The target is the CRISPR-associated endoribonuclease Cas6: MRFSVTYDVTGPAELPIDYRAGFVSLIKTALDKARSATSQSIDTAPLSFAIRFDRRPIIKDKKIIIGSNVRLYVSSASLMLGTLLYNSLLSIKEFPIYDTQIANPLVSHIKEEQLKRDCVIFATLSPIVIRHYQKRDQHVLPNEEGFTESFQNALSEEWALHNGDRLEDYGRISFEILKFKKVVMTHYGGLVLGFTGVLRMDAAPHVLKFFYQAGIGYRRSNGFGFVEVDVQ

The starting nanobody, numbered sequentially along its chain: EVQLAESGGGLVEPGGSLRLSCAASGRITVVYDMGWGRQAPGKQRELVATIEFFGFTSYVDSVKGRFTISRDNAKNTVYLQMNSLKPEDTAVYYCNAFERINAFYYTDSWGQGTQVTVSS

Predicted structure:
């Protein structure tokens, strides 16, 4: 299930560069409002999101100057979780994000592409974060040693976390990073290294659908790994 | 790198209509916001309409209700329907592709422009 929430910015139009943490608080609040119907935690939720500001944000003194609107894109591999988040986010009429405020949610459904083939090209809406498969405190980029193993490990861990079985039992998975750009981000006071770009994945259609809906890589519920189907 | 080609400009009387088209020669993915800017003689270029991959639009006040931006992602094409044209709409109109890398980093691509002239 995929949807967007458009907010008005009703406070100061300024955020710290560590802004994702504020939107994680929003998602946690929405999940807490829904917990009467689910025991799902944000850390184990099969979801990803992306944050969009008005065009051409200005960076000044470790802050971003934003416009009058913020859009949140949300994707869930669980229909139940996606529906609960949809309703909970709609019910939160205003919310503080650091020293600013967002209000007046307008929620819209996003059409999902049908994945019927064993191959898909994805483009990132939010950066993909991959931890090195051995040096677990380090991030790895597509042009660095150990990336292929690290990416495959990330897919296997994500699948097992949300599906309870082994990804390898559903056939071979392969991928190719077609293009990428390095992204350095501040998140909870630390540096997060990731990438945006275009990637090909080859797998069974239901495996591709899971990664399409849940997102790809680490920290997906923190605003990373949201992907969309590129034209095949 | 995305290359942009505008068409559909011309001369029109006040109150008339034009439809601008922008064909992209590169792959336009979900990371691209598309738009139209205009530059009148002696003025700075201004964005007048934008559209996201998922169809969300934004307009400057001077064109709201008169201009409509649309996007055909399958055809790699963006349109600007301009109705109720006024002499102050006279400008060179440019297609824009805004590639987001993240919230802080982006690149712009602009087309060569198409002239729109509104006069009797």
């Amino acid at each position: 299930m995929r949807f967007s929430v458009t907010y008005d910015v009703t406070g100061p139009a300024e955020l710290p560069i560590d802004y994702r943490a504020g939107f994680v608080s929003l998602i946690k609040t929405a999940l807490d409002k829904a917990r009467s119907a689910t025991s799902q935690s944000i850390d184990t939720a099969p979801l990803s999101f992306a944050i969009r500001f008005d065009r051409r944000p200005i960076i000044k003194d470790k802050k971003i100057i934003i416009g009058s609107n913020v859009r949140l894109y949300v994707s869930s591999a669980s229909l139940m979780l996606g529906t609960l988040l949809y309703n909970s986010l709609l019910s939160i009429k205003e919310f503080p994000i650091y020293d600013t405020q967002i209000a007046n949610p307008l929620v819209s459904h996003i059409k999902e592409e049908q994945l019927k083939r064993d191959c898909v090209i994805f483009a990132t809406l939010s950066p993909i974060v991959i931890r090195h498969y051995q040096k677990r405190d380090q991030h790895v980029l597509p042009n660095e040693e150990g990336f292929t193993e690290s990416f495959q490990n990330a897919l296997s861990e994500e699948w097992a976390l949300h599906n309870g079985d082994r990804l390898e039992d559903y056939g071979r998975i392969s991928f190719e990073i077609l293009k990428f750009k390095k992204v350095v981000m501040t998140h909870y006071g630390g540096l997060v290294l990731g990438f945006t770009g275009v990637l090909r994945m080859d797998a069974a259609p239901h495996v591709l659908k899971f990664f399409y809906q849940a997102g790809i890589g680490y920290r997906r519920s923190n605003g990373f790994g949201f992907v969309e189907v590129d034209v095949q | 790198e995305v290359q942009l080609a505008e068409s559909g400009g011309g001369l029109v009387e006040p109150g008339g209509s034009l439809r601008l088209s922008c064909a992209a020669s590169g792959r336009i993915t979900v990371v691209y916001d598309m738009g139209w800017g205009r530059q009148a003689p002696g003025k700075q270029r201004e964005l007048v309409a934008t559209i996201e991959f998922f169809g969300f639009t934004s307009y400057v006040d001077s064109v709201k209700g008169r201009f409509t931006i649309s996007r055909d992602n399958a055809k790699n094409t963006v349109y600007l329907q301009m109705n109720s044209l006024k002499p102050e709409d006279t400008a060179v109109y440019y297609c824009n592709a805004f590639e987001r890398i993240n919230a802080f980093y982006y690149t712009d691509s602009w087309g060569q422009g198409t002239q729109v002239t509104v006069s009797s």

All structures and binding effects described here come from computation, not measurement.

Carrying E52D in CDR2, the first mutant is predicted to bind better than the starting design. The glutamate forms a salt bridge with target R71 and a hydrogen bond to target Y73, while the shorter aspartate keeps only the hydrogen bond. Nearby, binder F56 gains packing against target R52 and F53, which may outweigh the lost bridge. This mutant becomes the current lead.

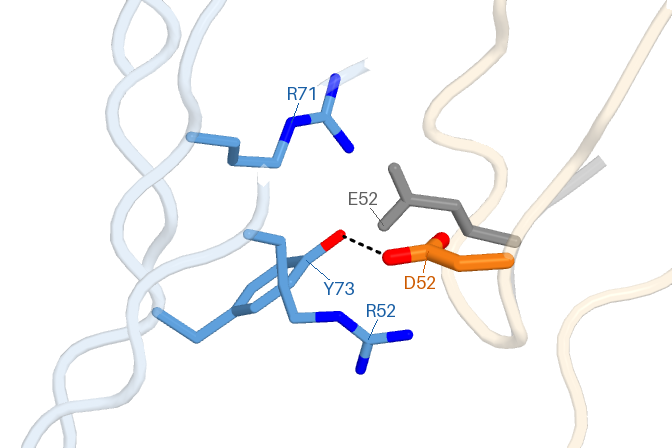
E52D, with the old side chain in gray, the new one in orange, and target R52, R71 and Y73 in blue. These views use one predicted model apiece and draw its polar contacts as dashes; the description keeps to bonds found in a majority of the models.

Swapping in S58I is expected to leave the nanobody a weaker binder. This CDR2 serine rests against target D54 and hydrogen-bonds to its backbone, whereas isoleucine only grazes target D54 and R71. The binder shifts and its F56 loses several contacts, suggesting that the branched side chain fits poorly here.

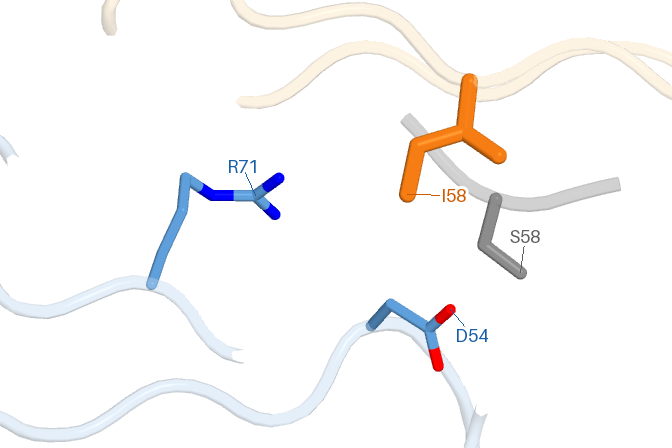
S58I beside target D54 and R71.

Together, N102R and D108L in CDR3 seem to hurt predicted binding badly. In the current lead, N102 lies against target V183 and D108 pairs with target R56. The mutant cannot be placed reliably on Cas6. Losing the salt bridge or adding a long, charged side chain could be responsible, but the two effects cannot be separated.

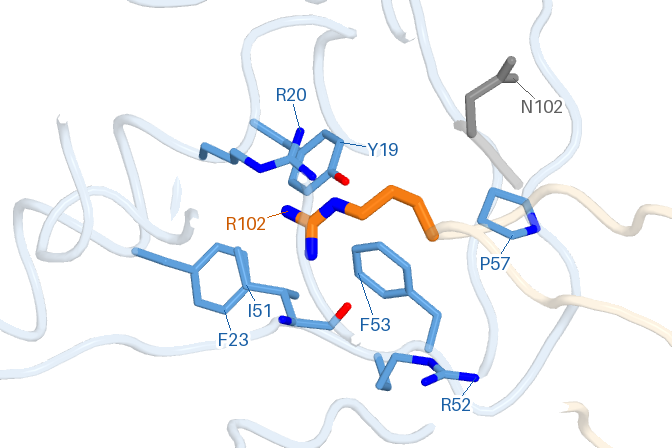
N102R, with the mutant laid onto the earlier design's pose, near target Y19, R20, R52 and F53.

Modelled against the target, V31P in CDR1 shows a large loss in affinity. Valine only brushes target A123, T124 and G197. Proline settles against target L125, but binder F56 trades target R52 and F53 for S4 and S108. Proline's rigid backbone may reshape the loop, with effects that reach CDR2.

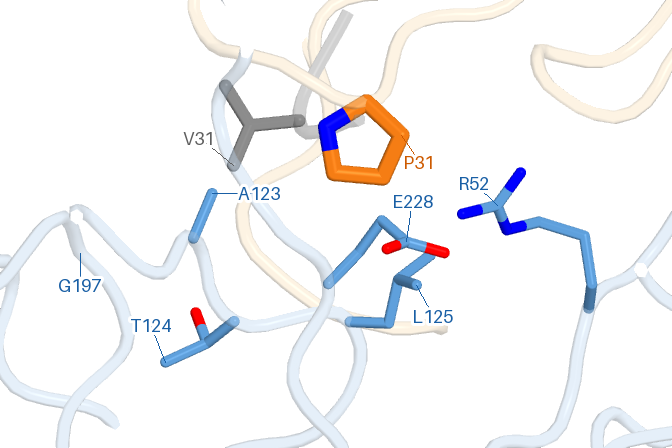
V31P among target A123, T124, L125 and G197.

Y105W in CDR3 leaves predicted binding about as it is. Neither ring makes a lasting contact with Cas6, so the larger one probably has nothing extra to grip. The current lead keeps its tyrosine.

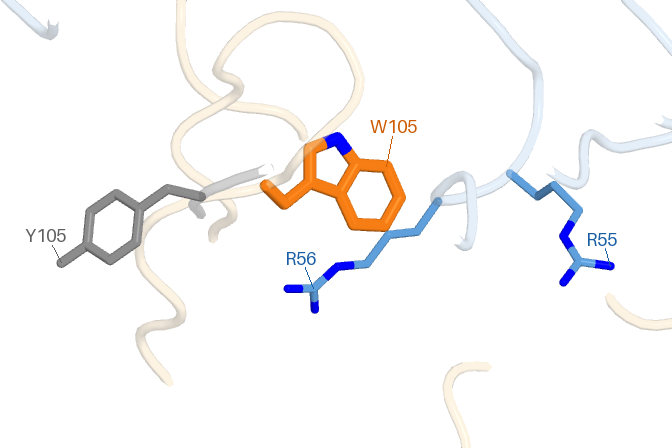
Y105W near target R55 and R56, with the old binder laid onto the new pose.

The F98L mutant is dropped, since it is computed to bind worse. In CDR3, phenylalanine lies against target R56, a natural partner because arginine's flat, charged end associates well with aromatic rings. Leucine hardly reaches it, and binder F56 also slips off target R52 and F53.

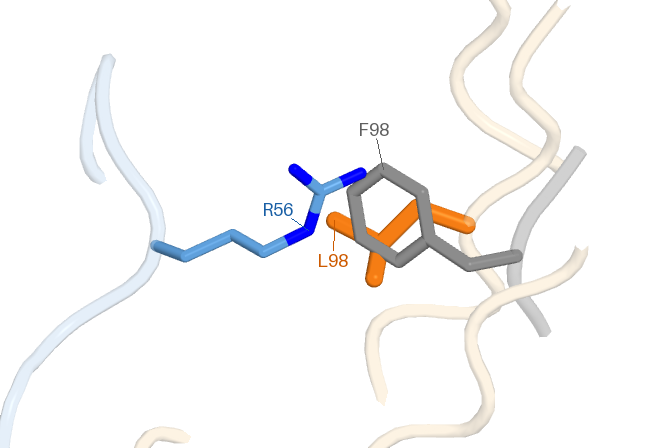
F98L next to target R56.

With D52T, the binder is predicted to bind far worse than the current lead. Aspartate hydrogen-bonds to target Y73, while the threonine mutant finds no dependable binding position. Both glutamate and aspartate support a modelled complex, so negative charge near target R52 and R71 may matter, although threonine's branched shape could also contribute.

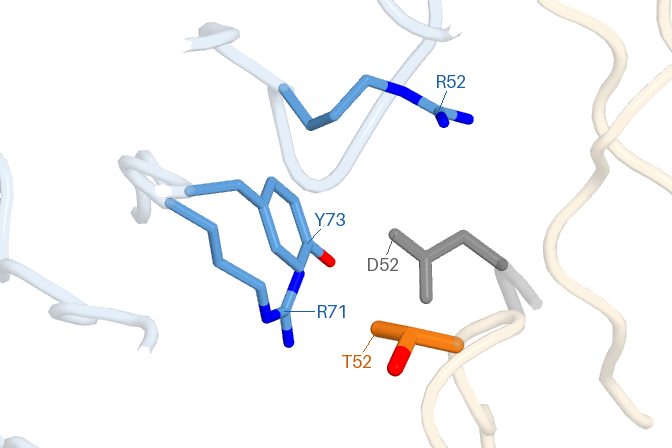
D52T with target R52, R71 and Y73.

Swapping in F56M should, by prediction, make a much weaker binder. The CDR2 phenylalanine nestles among target R52, F53, D54, N69, V70 and R71. Methionine holds on to R71 alone, and binder S58 loses its hold on target D54. A flexible chain apparently cannot cover this patch as a broad ring does.

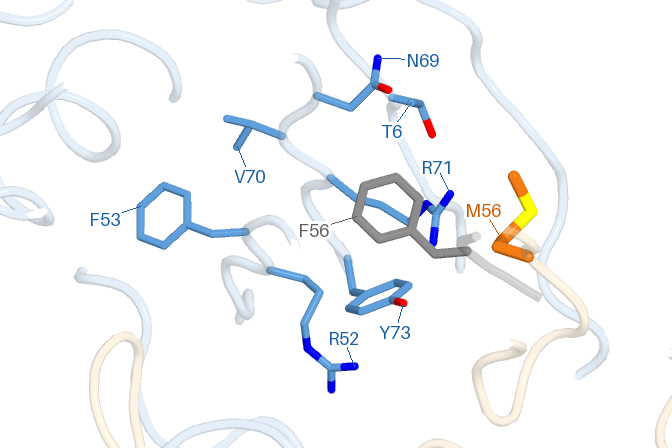
F56M against target R52, F53, N69, V70 and R71.

F54H, also in CDR2, appears to do serious harm to computed binding. Phenylalanine contacts target Y73, I110, L125 and E228. Histidine stays against Y73 and adds a hydrogen bond to E228, but gives up I110 and L125. The new bond seems a poor exchange for that hydrophobic packing.

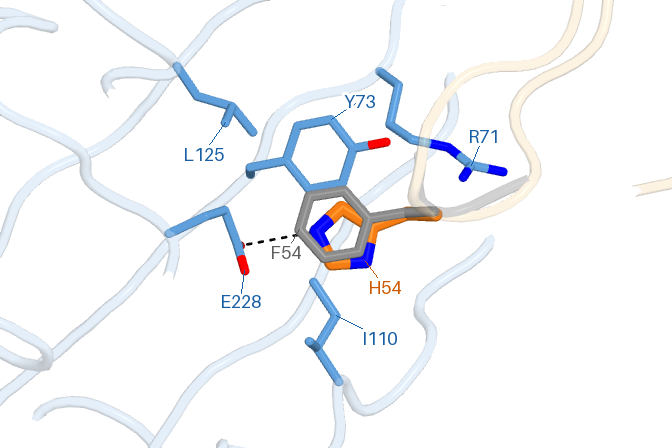
F54H with target Y73, I110, L125 and E228.

Combining D33E and F98D gives a large loss in predicted affinity. Binder D33 in CDR1 had a salt bridge to target R52, and binder F98 leaned on target R56. Acids might look well matched to those arginines, yet no trustworthy complex emerges, so there are no new contacts to show which edit is at fault.

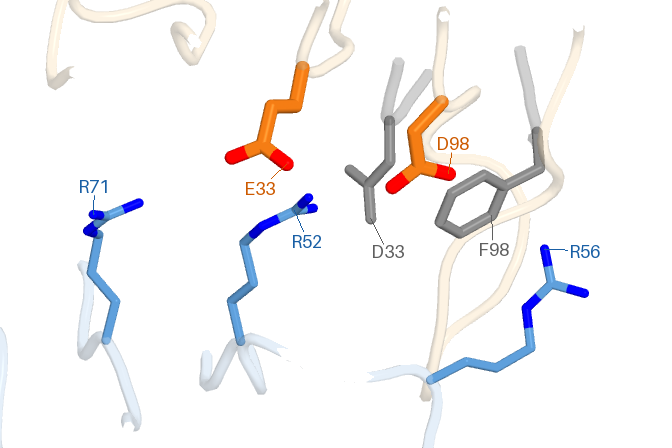
D33E and F98D near target R52, R56 and R71.

F54E in the binder sharply weakens modelled binding. The mutant has no convincing placement on Cas6. The likely trouble is that the edit removes the ring from target Y73, I110 and L125 while bringing a negative charge close to target E228.

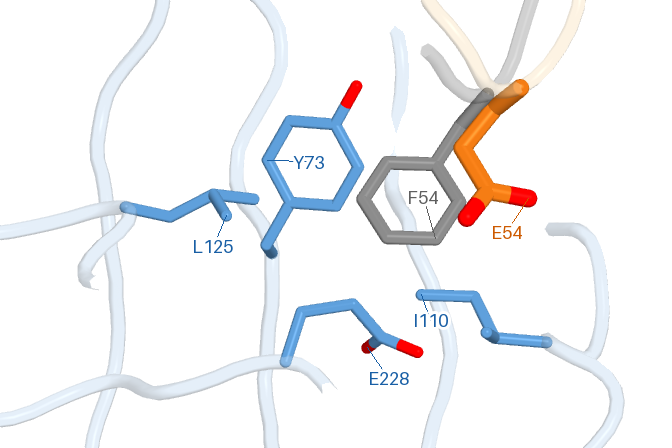
F54E with target Y73, I110, L125 and E228.

The F54Y mutant is a keeper, predicted to bind better. Tyrosine preserves the ring's packing against target Y73, I110, L125 and E228, and adds a hydrogen bond to E228. It seems to offer the polar contact that histidine made without sacrificing the hydrophobic ones. The current lead now carries E52D and F54Y.

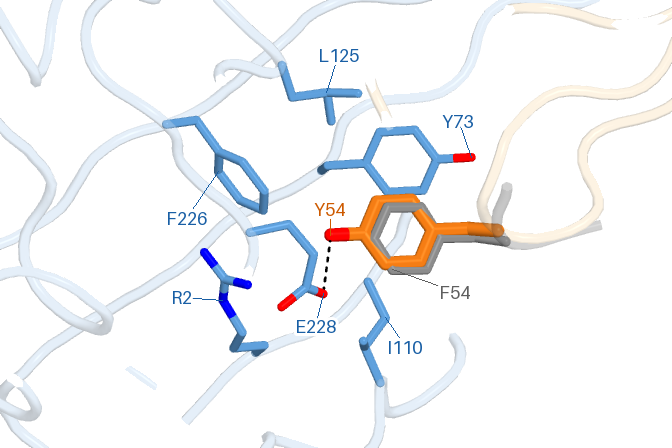
F54Y surrounded by target R2, Y73, I110, L125, F226 and E228.

Carrying V31P on this updated background, the binder is expected to bind far worse than the current lead. Proline replaces valine's glancing contacts with packing against target L125 and E228, but the binder moves and its R27 loses a salt bridge to target D230. Again, the loop seems to tolerate proline poorly.

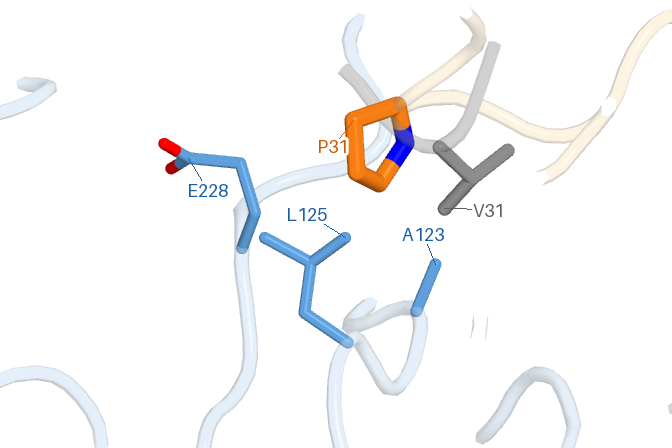
V31P near target A123, L125 and E228, with the old binder laid onto the new pose.

Swapping in S58G makes the nanobody a stronger predicted binder. Glycine gives up serine's hydrogen bond to the backbone of target D54 and scarcely meets that residue, while binder N96 loses a hydrogen bond to target R56. These contacts do not explain the gain. Given the isoleucine result, small size or backbone freedom may matter most here. S58G joins the current lead.

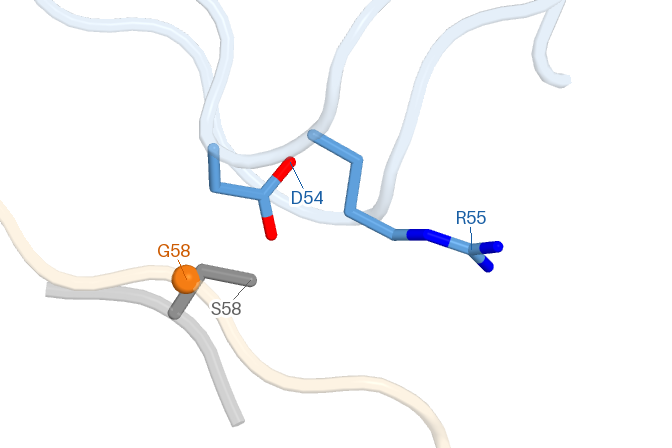
S58G beside target D54 and R55.

F56M, now alongside binder Y54 and G58, seems to hurt modelled binding severely. The ring's broad footprint again shrinks to target R71. This time there is no S58 hydrogen bond to lose, which points more firmly to the lost packing as the cause.

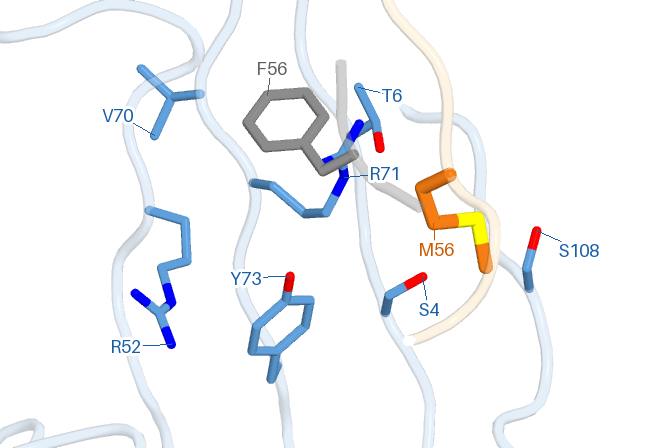
F56M with target R52, V70, R71 and Y73.

The mutant combining F98A and R100Y in CDR3 shows a gain in computed affinity and becomes the current lead. Alanine retains little of phenylalanine's contact with target R56. Tyrosine lies against target R52 as the binder's arginine did, but without setting two positive charges side by side, and binder D33 and D52 both form salt bridges to that residue. Relief of repulsion is a plausible explanation, though neither edit is tested alone.

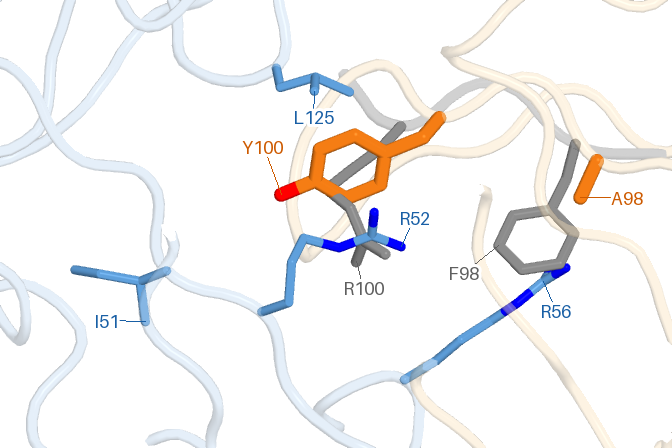
R100Y and F98A with target I51, R52, R56 and L125.

The best design overall carries E52D, F54Y, S58G, F98A and R100Y. Its interface is modelled with confidence, and it is predicted to bind far better than the start: EVQLAESGGGLVEPGGSLRLSCAASGRITVVYDMGWGRQAPGKQRELVATIDFYGFTGYVDSVKGRFTISRDNAKNTVYLQMNSLKPEDTAVYYCNAAEYINAFYYTDSWGQGTQVTVSS

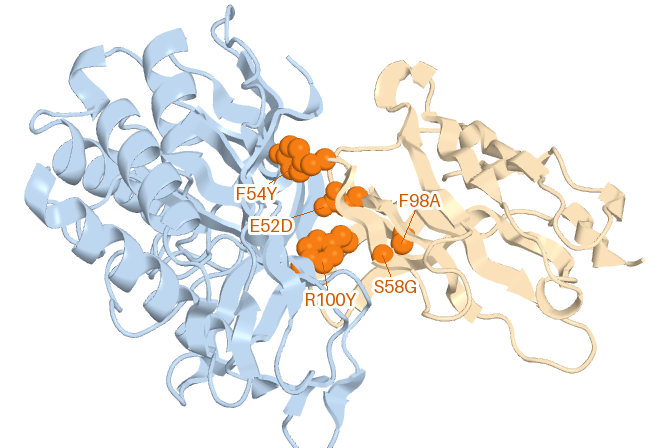
The final complex, with Cas6 in pale blue, the binder in pale orange, and side chains that differ from the start as orange spheres.

Against Cas6, the predictions favor aromatic anchors in CDR2: phenylalanine at binder position 56, spread between target R52 and R71, and tyrosine at 54, covering target I110 and L125 while hydrogen-bonding to E228. They also prefer a short acid at binder position 52 and glycine at 58. In CDR3, tyrosine at 100 and alanine at 98 are favored as a pair, while tyrosine and tryptophan serve about equally at 105.

Complementary charges surround these anchors, with binder R27, D33, E99 and D108 meeting target D230, R52, K179 and R56, respectively. In the binder, the predictions argue against proline at 31, threonine at 52, histidine or glutamate at 54, methionine at 56, isoleucine at 58 and leucine alone at 98, as well as the pairs N102R with D108L and D33E with F98D.